A methionine on a helix of small ribosomal subunit protein uS10 from Phocaeicola vulgatus sat at the heart of this binding site, with a strand edge beside it and charged residues nearby. The binder was a nanobody (VHH) of 121 residues. All the structures and outcomes here were computed predictions, and none was tested in an experiment.

Target sequence: MSQKIRIKLKSYDHNLVDKSAEKIVRTVKATGAIVSGPIPLPTHKRIFTVNRSTFVNKKSREQFELSSYKRLIDIYSSTAKTVDALMKLELPSGVEVEIKV

Starting nanobody: QVQLVESGGGVVQPGRSLRLSCAASGFTSRLLLMGWYRQAPGKQRELVARIIILSGSKNYADSVKGRFTISRDNSKNTMYLQMNSLKPEDTAVYYCAASETIYLNLRFDYWGQGTQVTVSS

In silico complex, binder last:
Amino acid sequence: MSQKIRIKLKSYDHNLVDKSAEKIVRTVKATGAIVSGPIPLPTHKRIFTVNRSTFVNKKSREQFELSSYKRLIDIYSSTAKTVDALMKLELPSGVEVEIKV
Amino acid sequence: QVQLVESGGGVVQPGRSLRLSCAASGFTSRLLLMGWYRQAPGKQRELVARIIILSGSKNYADSVKGRFTISRDNSKNTMYLQMNSLKPEDTAVYYCAASETIYLNLRFDYWGQGTQVTVSS
């Protein structure tokens, strides 16, 4: 019996996450599995305010935005080859990939 | 809290065999990956063997292929490493590792305390 596999990708660079998702989909399809996605998940934004002085009442501030882009890929009819191929896959640094069943 | 307890280490002569055991308990979801690592004094921890629980697929370091066998007893949640034809270079602390999530950067969530294996005459 084939198993369902859920893959979550995360990166601060949306080009990296999309390219990595494409590579995963190609790899999985080559093993004969059925793929659903990649589906974009809500982007998690964090805005950092950094004060340049020790005085709280000064308005000298800088803001930085850090966005975390996520993609979800569901895999159906996977085989042992599918899981093994994913474990050998080389992805750029800066992309986190979690595999759950 | 997941606990991994290694056993079976010891001092043996070259050419002899040992079997390491790793008992896993306390996990809240299914373990997906289990493996054995070793660390010799002054060296980095290295992967010896791993098993993907769902597929049963096994992978070994080149230095131990044909001599070591990883296996698992589902009824006891215990993983084993059968080490045959032991060499002095196999001397190290052996660690059990496990994870409920597979990370592609080969990260393991849980680690045992280690068991010493010494191969010398």
């Amino acid at each position: 019996m084939s198993q369902k596999i859920r893959i979550k990708l995360k990166s601060y660079d949306h080009n990296l996450v999309d390219k990595s998702a494409e590579k995963i989909v190609r790899t999985v399809k080559a093993t004969g599995a059925i793929v659903s996605g990649p589906i974009p998940l809500p982007t998690h934004k964090r805005i950092f305010t950094v004060n340049r002085s020790t005085f709280v009442n000064k308005k000298s501030r800088e803001q930085f935005e850090l966005s975390s882009y996520k993609r979800l890929i569901d895999i159906y009819s996977s085989t042992a080859k599918t899981v093994d191929a994913l474990m050998k896959l080389e992805l750029p640094s800066g992309v986190e990939v979690e595999i759950k069943v | 809290q997941v606990q991994l307890v290694e056993s079976g280490g010891g001092v043996v002569q070259p050419g002899r065999s040992l079997r390491l055991s790793c008992a896993a308990s306390g996990f809240t979801s299914r373990l997906l990956l289990m493996g054995w690592y070793r660390q010799a004094p002054g060296k980095q921890r290295e992967l010896v063997a791993r098993i993907i629980i769902l597929s049963g697929s096994k992978n070994y370091a080149d230095s131990v292929k044909g001599r070591f066998t990883i296996s698992r007893d589902n009824s006891k949640n215990t993983m084993y490493l059968q080490m045959n034809s032991l060499k002095p270079e196999d001397t190290a602390v052996y660690y059990c590792a496990a994870s409920e999530t597979i990370y592609l950067n080969l990260r393991f969530d849980y680690w045992g305390q280690g068991t010493q294996v010494t191969v010398s005459s």

Numbering is sequential along each chain and follows no antibody scheme. In the starting model, the binder's CDR3 lay along the target strand, with I102 and L104 making backbone hydrogen bonds to target I99 and V97, respectively. Both also rested against the methionine, target M87, as did I52 from CDR2. Elsewhere, CDR2 reached target A80 and D84 on the helix, along with Q3 and V101.

The first step was E100T, at a CDR3 glutamate with no consistent target contact. The variant was one to drop, predicted to bind worse than the start. It could not be placed reliably on the target, and the contacts offered no explanation for the loss.

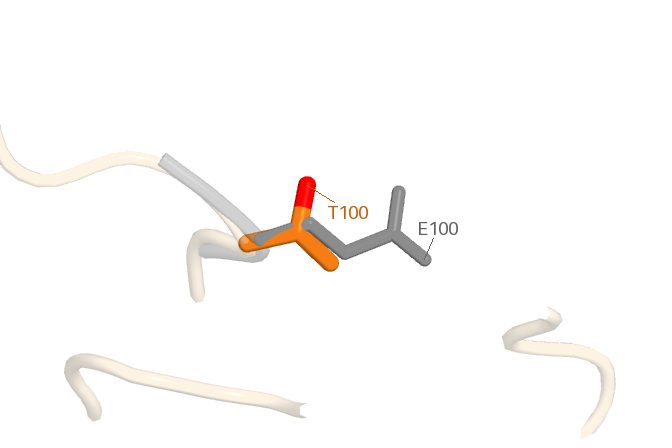
E100T, with no target residue near enough to draw; close-ups show the old side chain in gray, the new one in orange and any target residues in blue. Here and below, any dashes link polar atoms that lie close in one sampled model; the discussion ignores those that don't recur across predictions.

L106V shortened a CDR3 leucine that only grazed target M87. This variant was predicted to be a worse binder than the start, and its position on the target was uncertain. Valine branches right next to the backbone, so it may have restricted the shapes the loop could adopt.

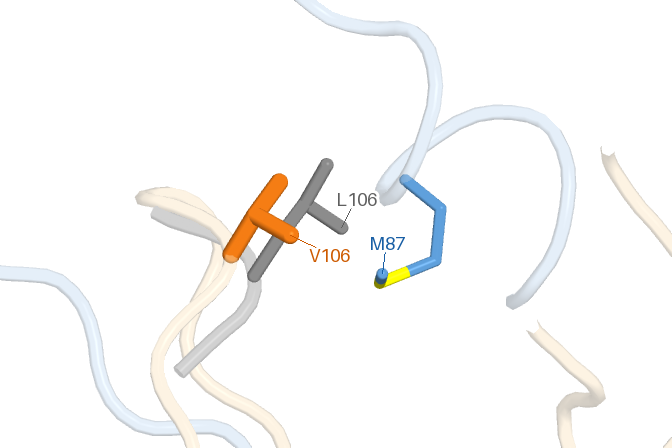
L106V on the binder, beside target M87.

I102V trimmed the CDR3 isoleucine that lay against target M87 and I99 and paired with the I99 backbone. Introducing it decreased the predicted affinity. No dependable binding geometry emerged. Valine can make the same backbone hydrogen bond, so the likelier cost was a less complete hydrophobic fit.

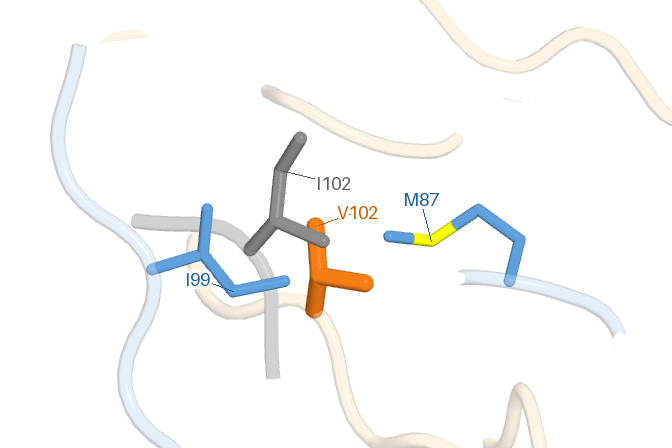
I102V on the binder, with target M87 and I99.

In CDR2, R50V replaced an arginine that brushed target M87. The modelled complex bound less tightly than the starting one, and its arrangement was unclear. So light a contact hardly explained the result, although the long arginine side chain may have supported the neighboring loops.

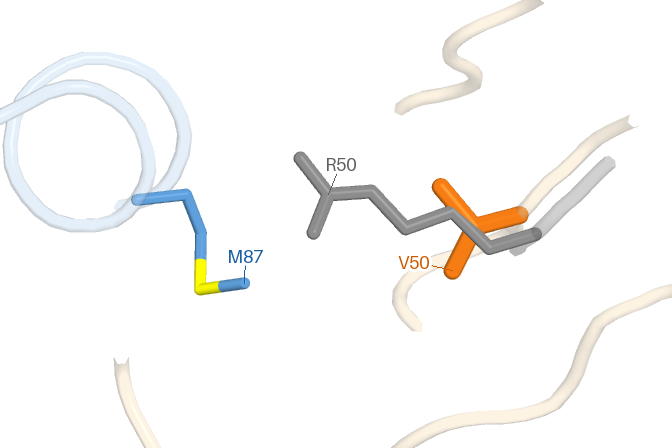
R50V on the binder, shown with target M87.

T101D changed a CDR3 threonine that sat against target E98 and K100. The predicted interaction suffered, and the starting design remained the current lead. The variant had no trustworthy placement. An aspartate might have suited the lysine, but repulsion from the glutamate, or the loss of threonine's preference for an extended backbone, plausibly mattered more.

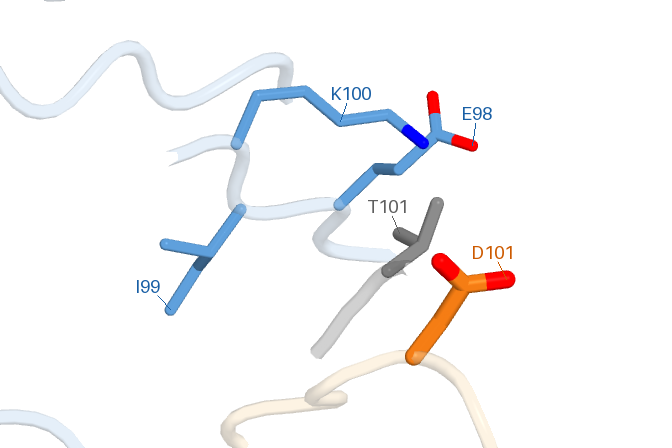
T101D on the binder, with target E98, I99 and K100.

L106G removed the side chain of the CDR3 leucine at the fringe of target M87. This variant was expected to bind far more strongly than the start, and it became the current lead. The glycine made no lasting target contact, which suggested an indirect gain. Given that valine had done worse here, the loop may have needed extra room or a backbone conformation that glycine adopts easily.

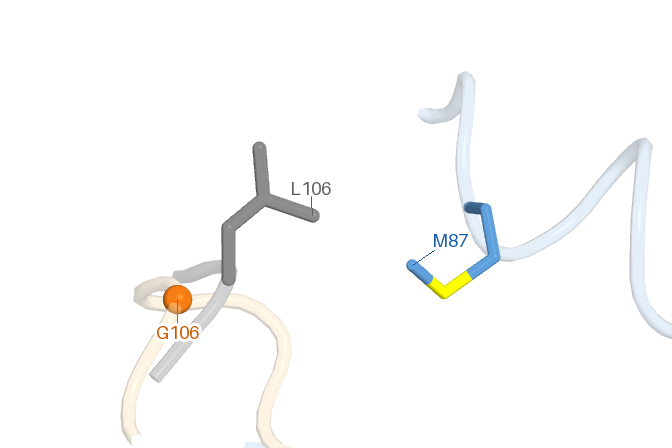
L106G on the binder, next to target M87.

With L106G carried forward, the next step was L31I, at a CDR1 leucine that did not regularly touch the target. The prediction was no gain and no loss, so the leucine stayed. Isoleucine did not engage the target either, and the two similar side chains seemed interchangeable here.

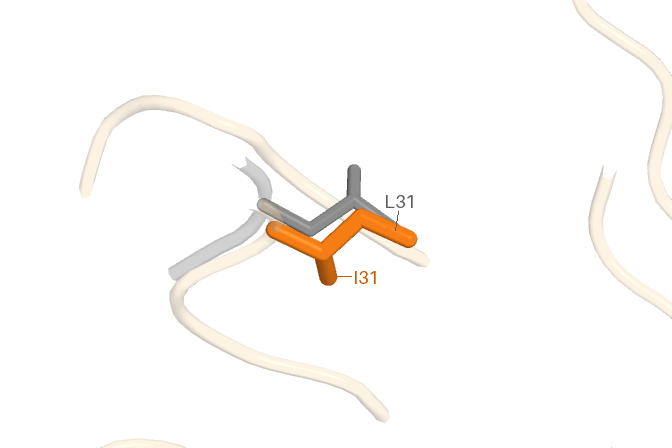
L31I on the binder, with no target residue close enough to show.

E100R reversed the charge of the CDR3 glutamate, which still had no regular partner on the target. In the prediction, this variant was a far worse binder than the current lead, with no well-defined bound position. Since both threonine and arginine had lost ground, the glutamate may have helped organize the loop or supplied a useful charge, though no target contact confirmed either idea.

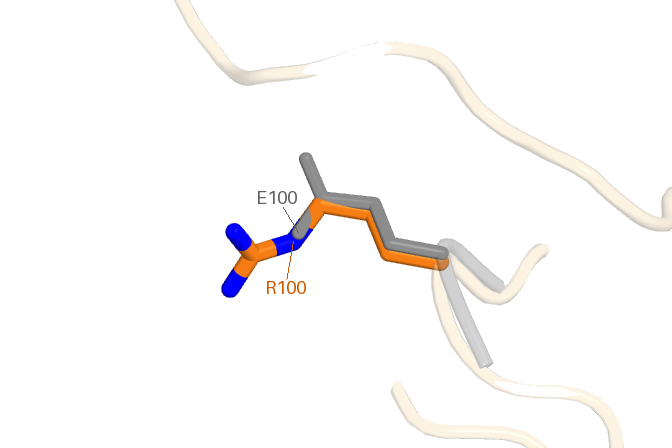
E100R on the binder, with no target residue in drawing range.

F108Y added a hydroxyl to a CDR3 phenylalanine that had no persistent target contact. The mutation increased the computed affinity and joined L106G in the current lead. The tyrosine itself stayed out of steady contact, but binder I52 now reached target D84. A small adjustment in how the loops sat could have been responsible.

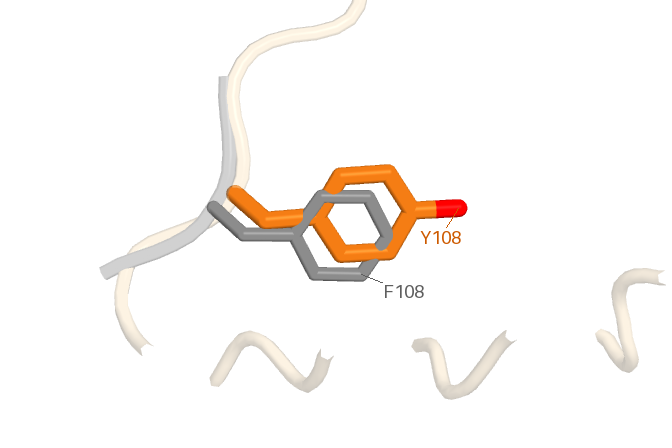
F108Y on the binder, with no target residue near enough to appear.

L54R put a charge in place of the CDR2 leucine that leaned on V101, the target's C-terminal residue. The resulting complex was predicted to bind far less tightly than the current lead. Its geometry was unresolved, but the likely problem was that a long, charged side chain could not replace leucine against a nonpolar surface.

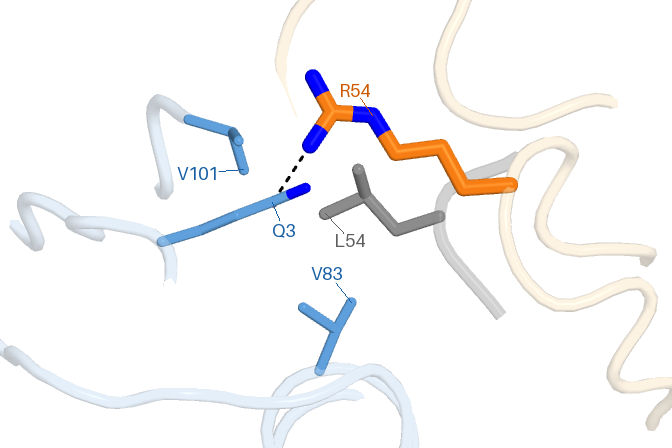
L54R on the binder, with target Q3, V83 and V101.

Next door, S55D altered a serine that nestled against target A80 and hydrogen bonded to target D84. The modelled interaction suffered badly, and no reliable complex was left to inspect. Aspartate would have put a negative charge beside D84, removed the hydroxyl donor and added bulk close to the helix, any of which could have hurt.

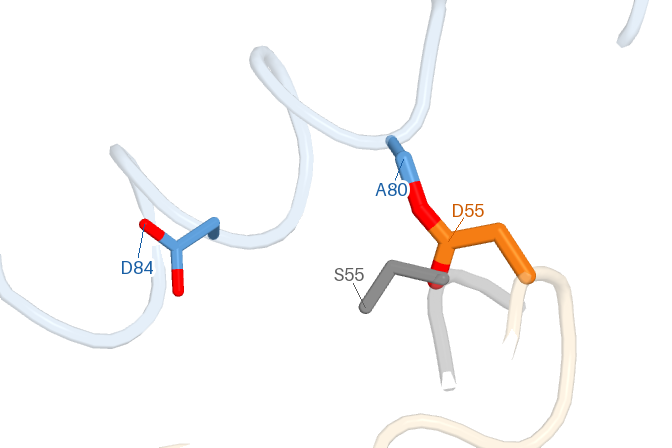
S55D on the binder, with target A80 and D84.

K58L replaced a CDR2 lysine that had no stable contact with the target. Stronger binding was predicted than for the current lead, so it was kept alongside L106G and F108Y. The leucine made no stable contact of its own. However, binder L54 and S55 both picked up target V83, while binder I52 lost its contact with D84. The mutation may have helped by settling CDR2 differently against the helix.

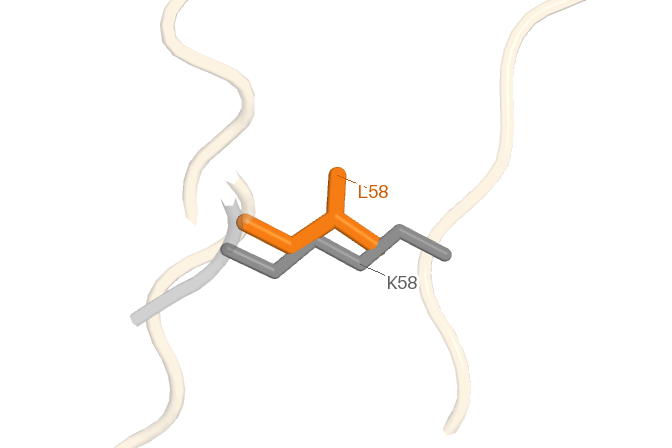
K58L on the binder, with no target residue close enough to include.

I102F brought an aromatic ring to the CDR3 position where isoleucine touched target M87 and I99 and bonded to the strand's backbone. This was a drop, with far worse predicted binding than the current lead. The variant found no convincing placement. The ring may have been too bulky to let the backbones pair, and with the smaller valine also disfavored, the position appeared to need isoleucine's particular size and shape.

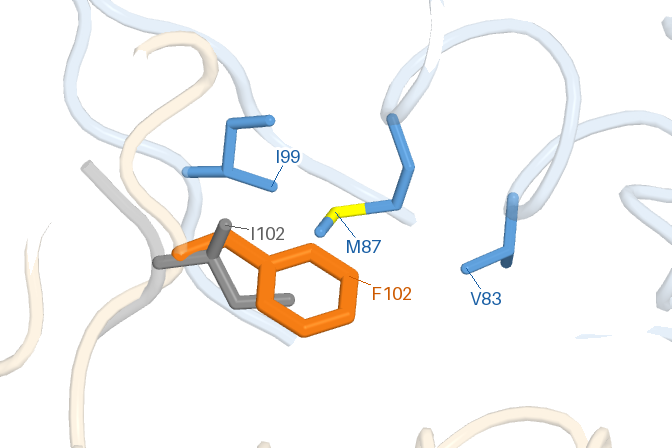
I102F on the binder, with target V83, M87 and I99.

I52V took a carbon off the CDR2 isoleucine that rested on target M87. The variant was computed to be a worse binder than the current lead. Valine still touched M87, but binder L54 and S55 both lost target V83. The larger isoleucine probably helped hold the rest of CDR2 in place, so keeping the local contact was not enough.

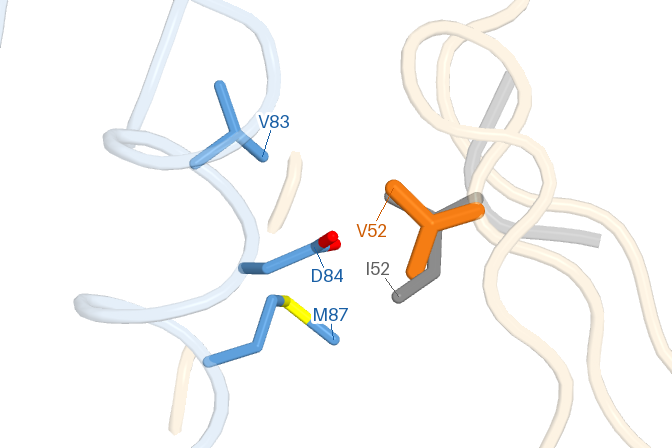
I52V on the binder, with target V83, D84 and M87.

In CDR1, R30S replaced an arginine that hydrogen bonded to target Q3. Introducing serine left the predicted affinity about the same, and the current lead was retained. The hydrogen bond disappeared with nothing in its place, which suggested that it had contributed little.

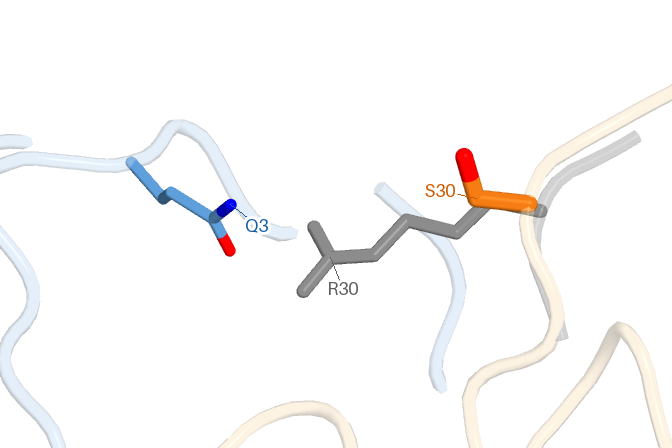
R30S on the binder, with target Q3.

R30N exchanged the same arginine, the partner of target Q3, for an amide side chain. The modelled complex bound about as tightly as the current lead, so arginine stayed. Asparagine, like serine, made no sustained target contact. Water competes for exposed polar groups, which may be why this hydrogen bond was dispensable.

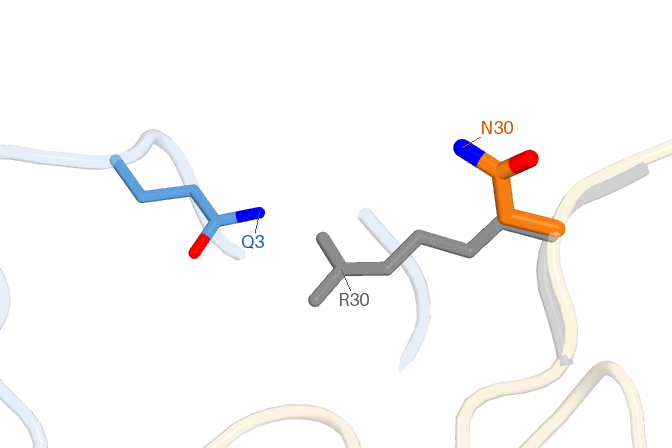
R30N on the binder, shown with target Q3.

S55R changed the CDR2 serine that by now touched target A80 and V83 as well as hydrogen bonding to D84. The interaction suffered heavily in the prediction, and the binder's placement became uncertain. A positive charge might have been expected to suit D84, but both arginine and aspartate had fared poorly. That pointed to a tight space suited to a small, neutral hydrogen bond donor.

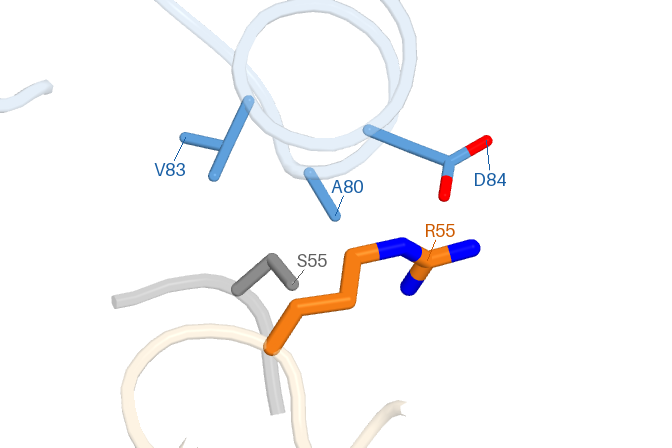
S55R on the binder, with target A80, V83 and D84.

L33W enlarged a CDR1 leucine that made only glancing contact with target M87. The variant was expected to show much weaker binding than the current lead. No credible bound arrangement came out of it. Tryptophan may have crowded the binder residues gathered around the methionine.

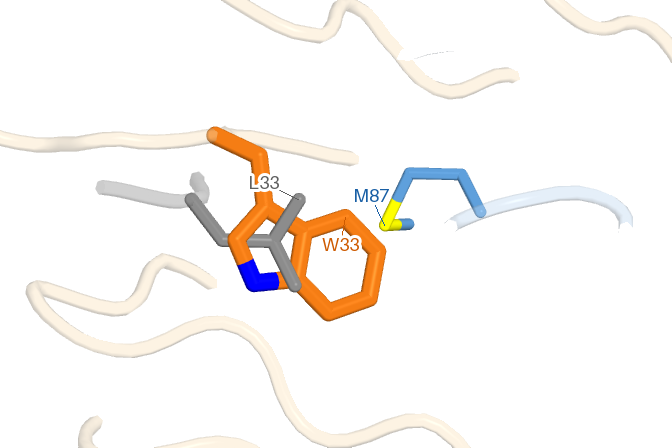
L33W on the binder, beside target M87.

The best design overall was L106G/F108Y/K58L, which had a confidently modelled interface and was predicted to bind far better than the start.

Final nanobody: QVQLVESGGGVVQPGRSLRLSCAASGFTSRLLLMGWYRQAPGKQRELVARIIILSGSLNYADSVKGRFTISRDNSKNTMYLQMNSLKPEDTAVYYCAASETIYLNGRYDYWGQGTQVTVSS

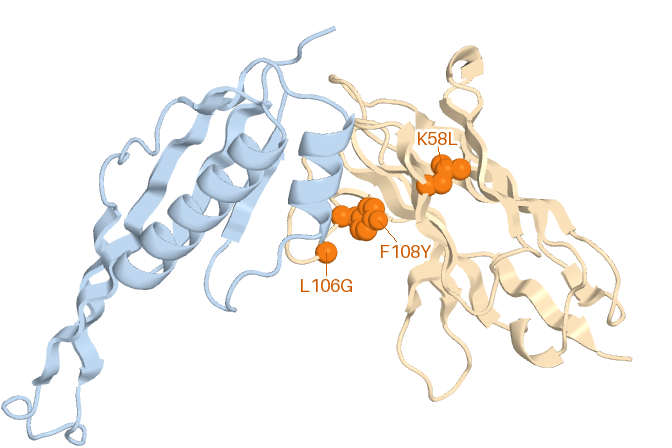
The whole final complex, with the target in pale blue, the binder in pale orange and the mutations L106G/F108Y/K58L as orange spheres.

For this target, the predictions favored a binder that paired with the strand edge while covering M87 with aliphatic side chains. Binder I102 and L104 did both jobs, bonding to the backbone of target I99 and V97, while I52 met the methionine from CDR2. Isoleucine was preferred to valine at binder positions 52 and 102, and strongly preferred to phenylalanine at 102. Beside them, binder T101 and Y103 lay against target E98, and neutral threonine did better than aspartate at 101.

Toward the helix, the favored design had a hydrophobic L54 against target V83 and V101, and small hydroxyl side chains, S55 and S57, bonding to target D84. Outside the direct contacts, the predictions favored glycine at binder position 106, tyrosine at 108 and leucine at 58, with E100 and R50 left in place. None of the retained mutations touched the target steadily, so they probably worked through loop shape. Binder positions 30 and 31 tolerated the substitutions tried. What the predictions argued against was adding charge at binder positions 54, 55 or 101, putting large rings at 33 or 102, and shortening the isoleucines that met target M87.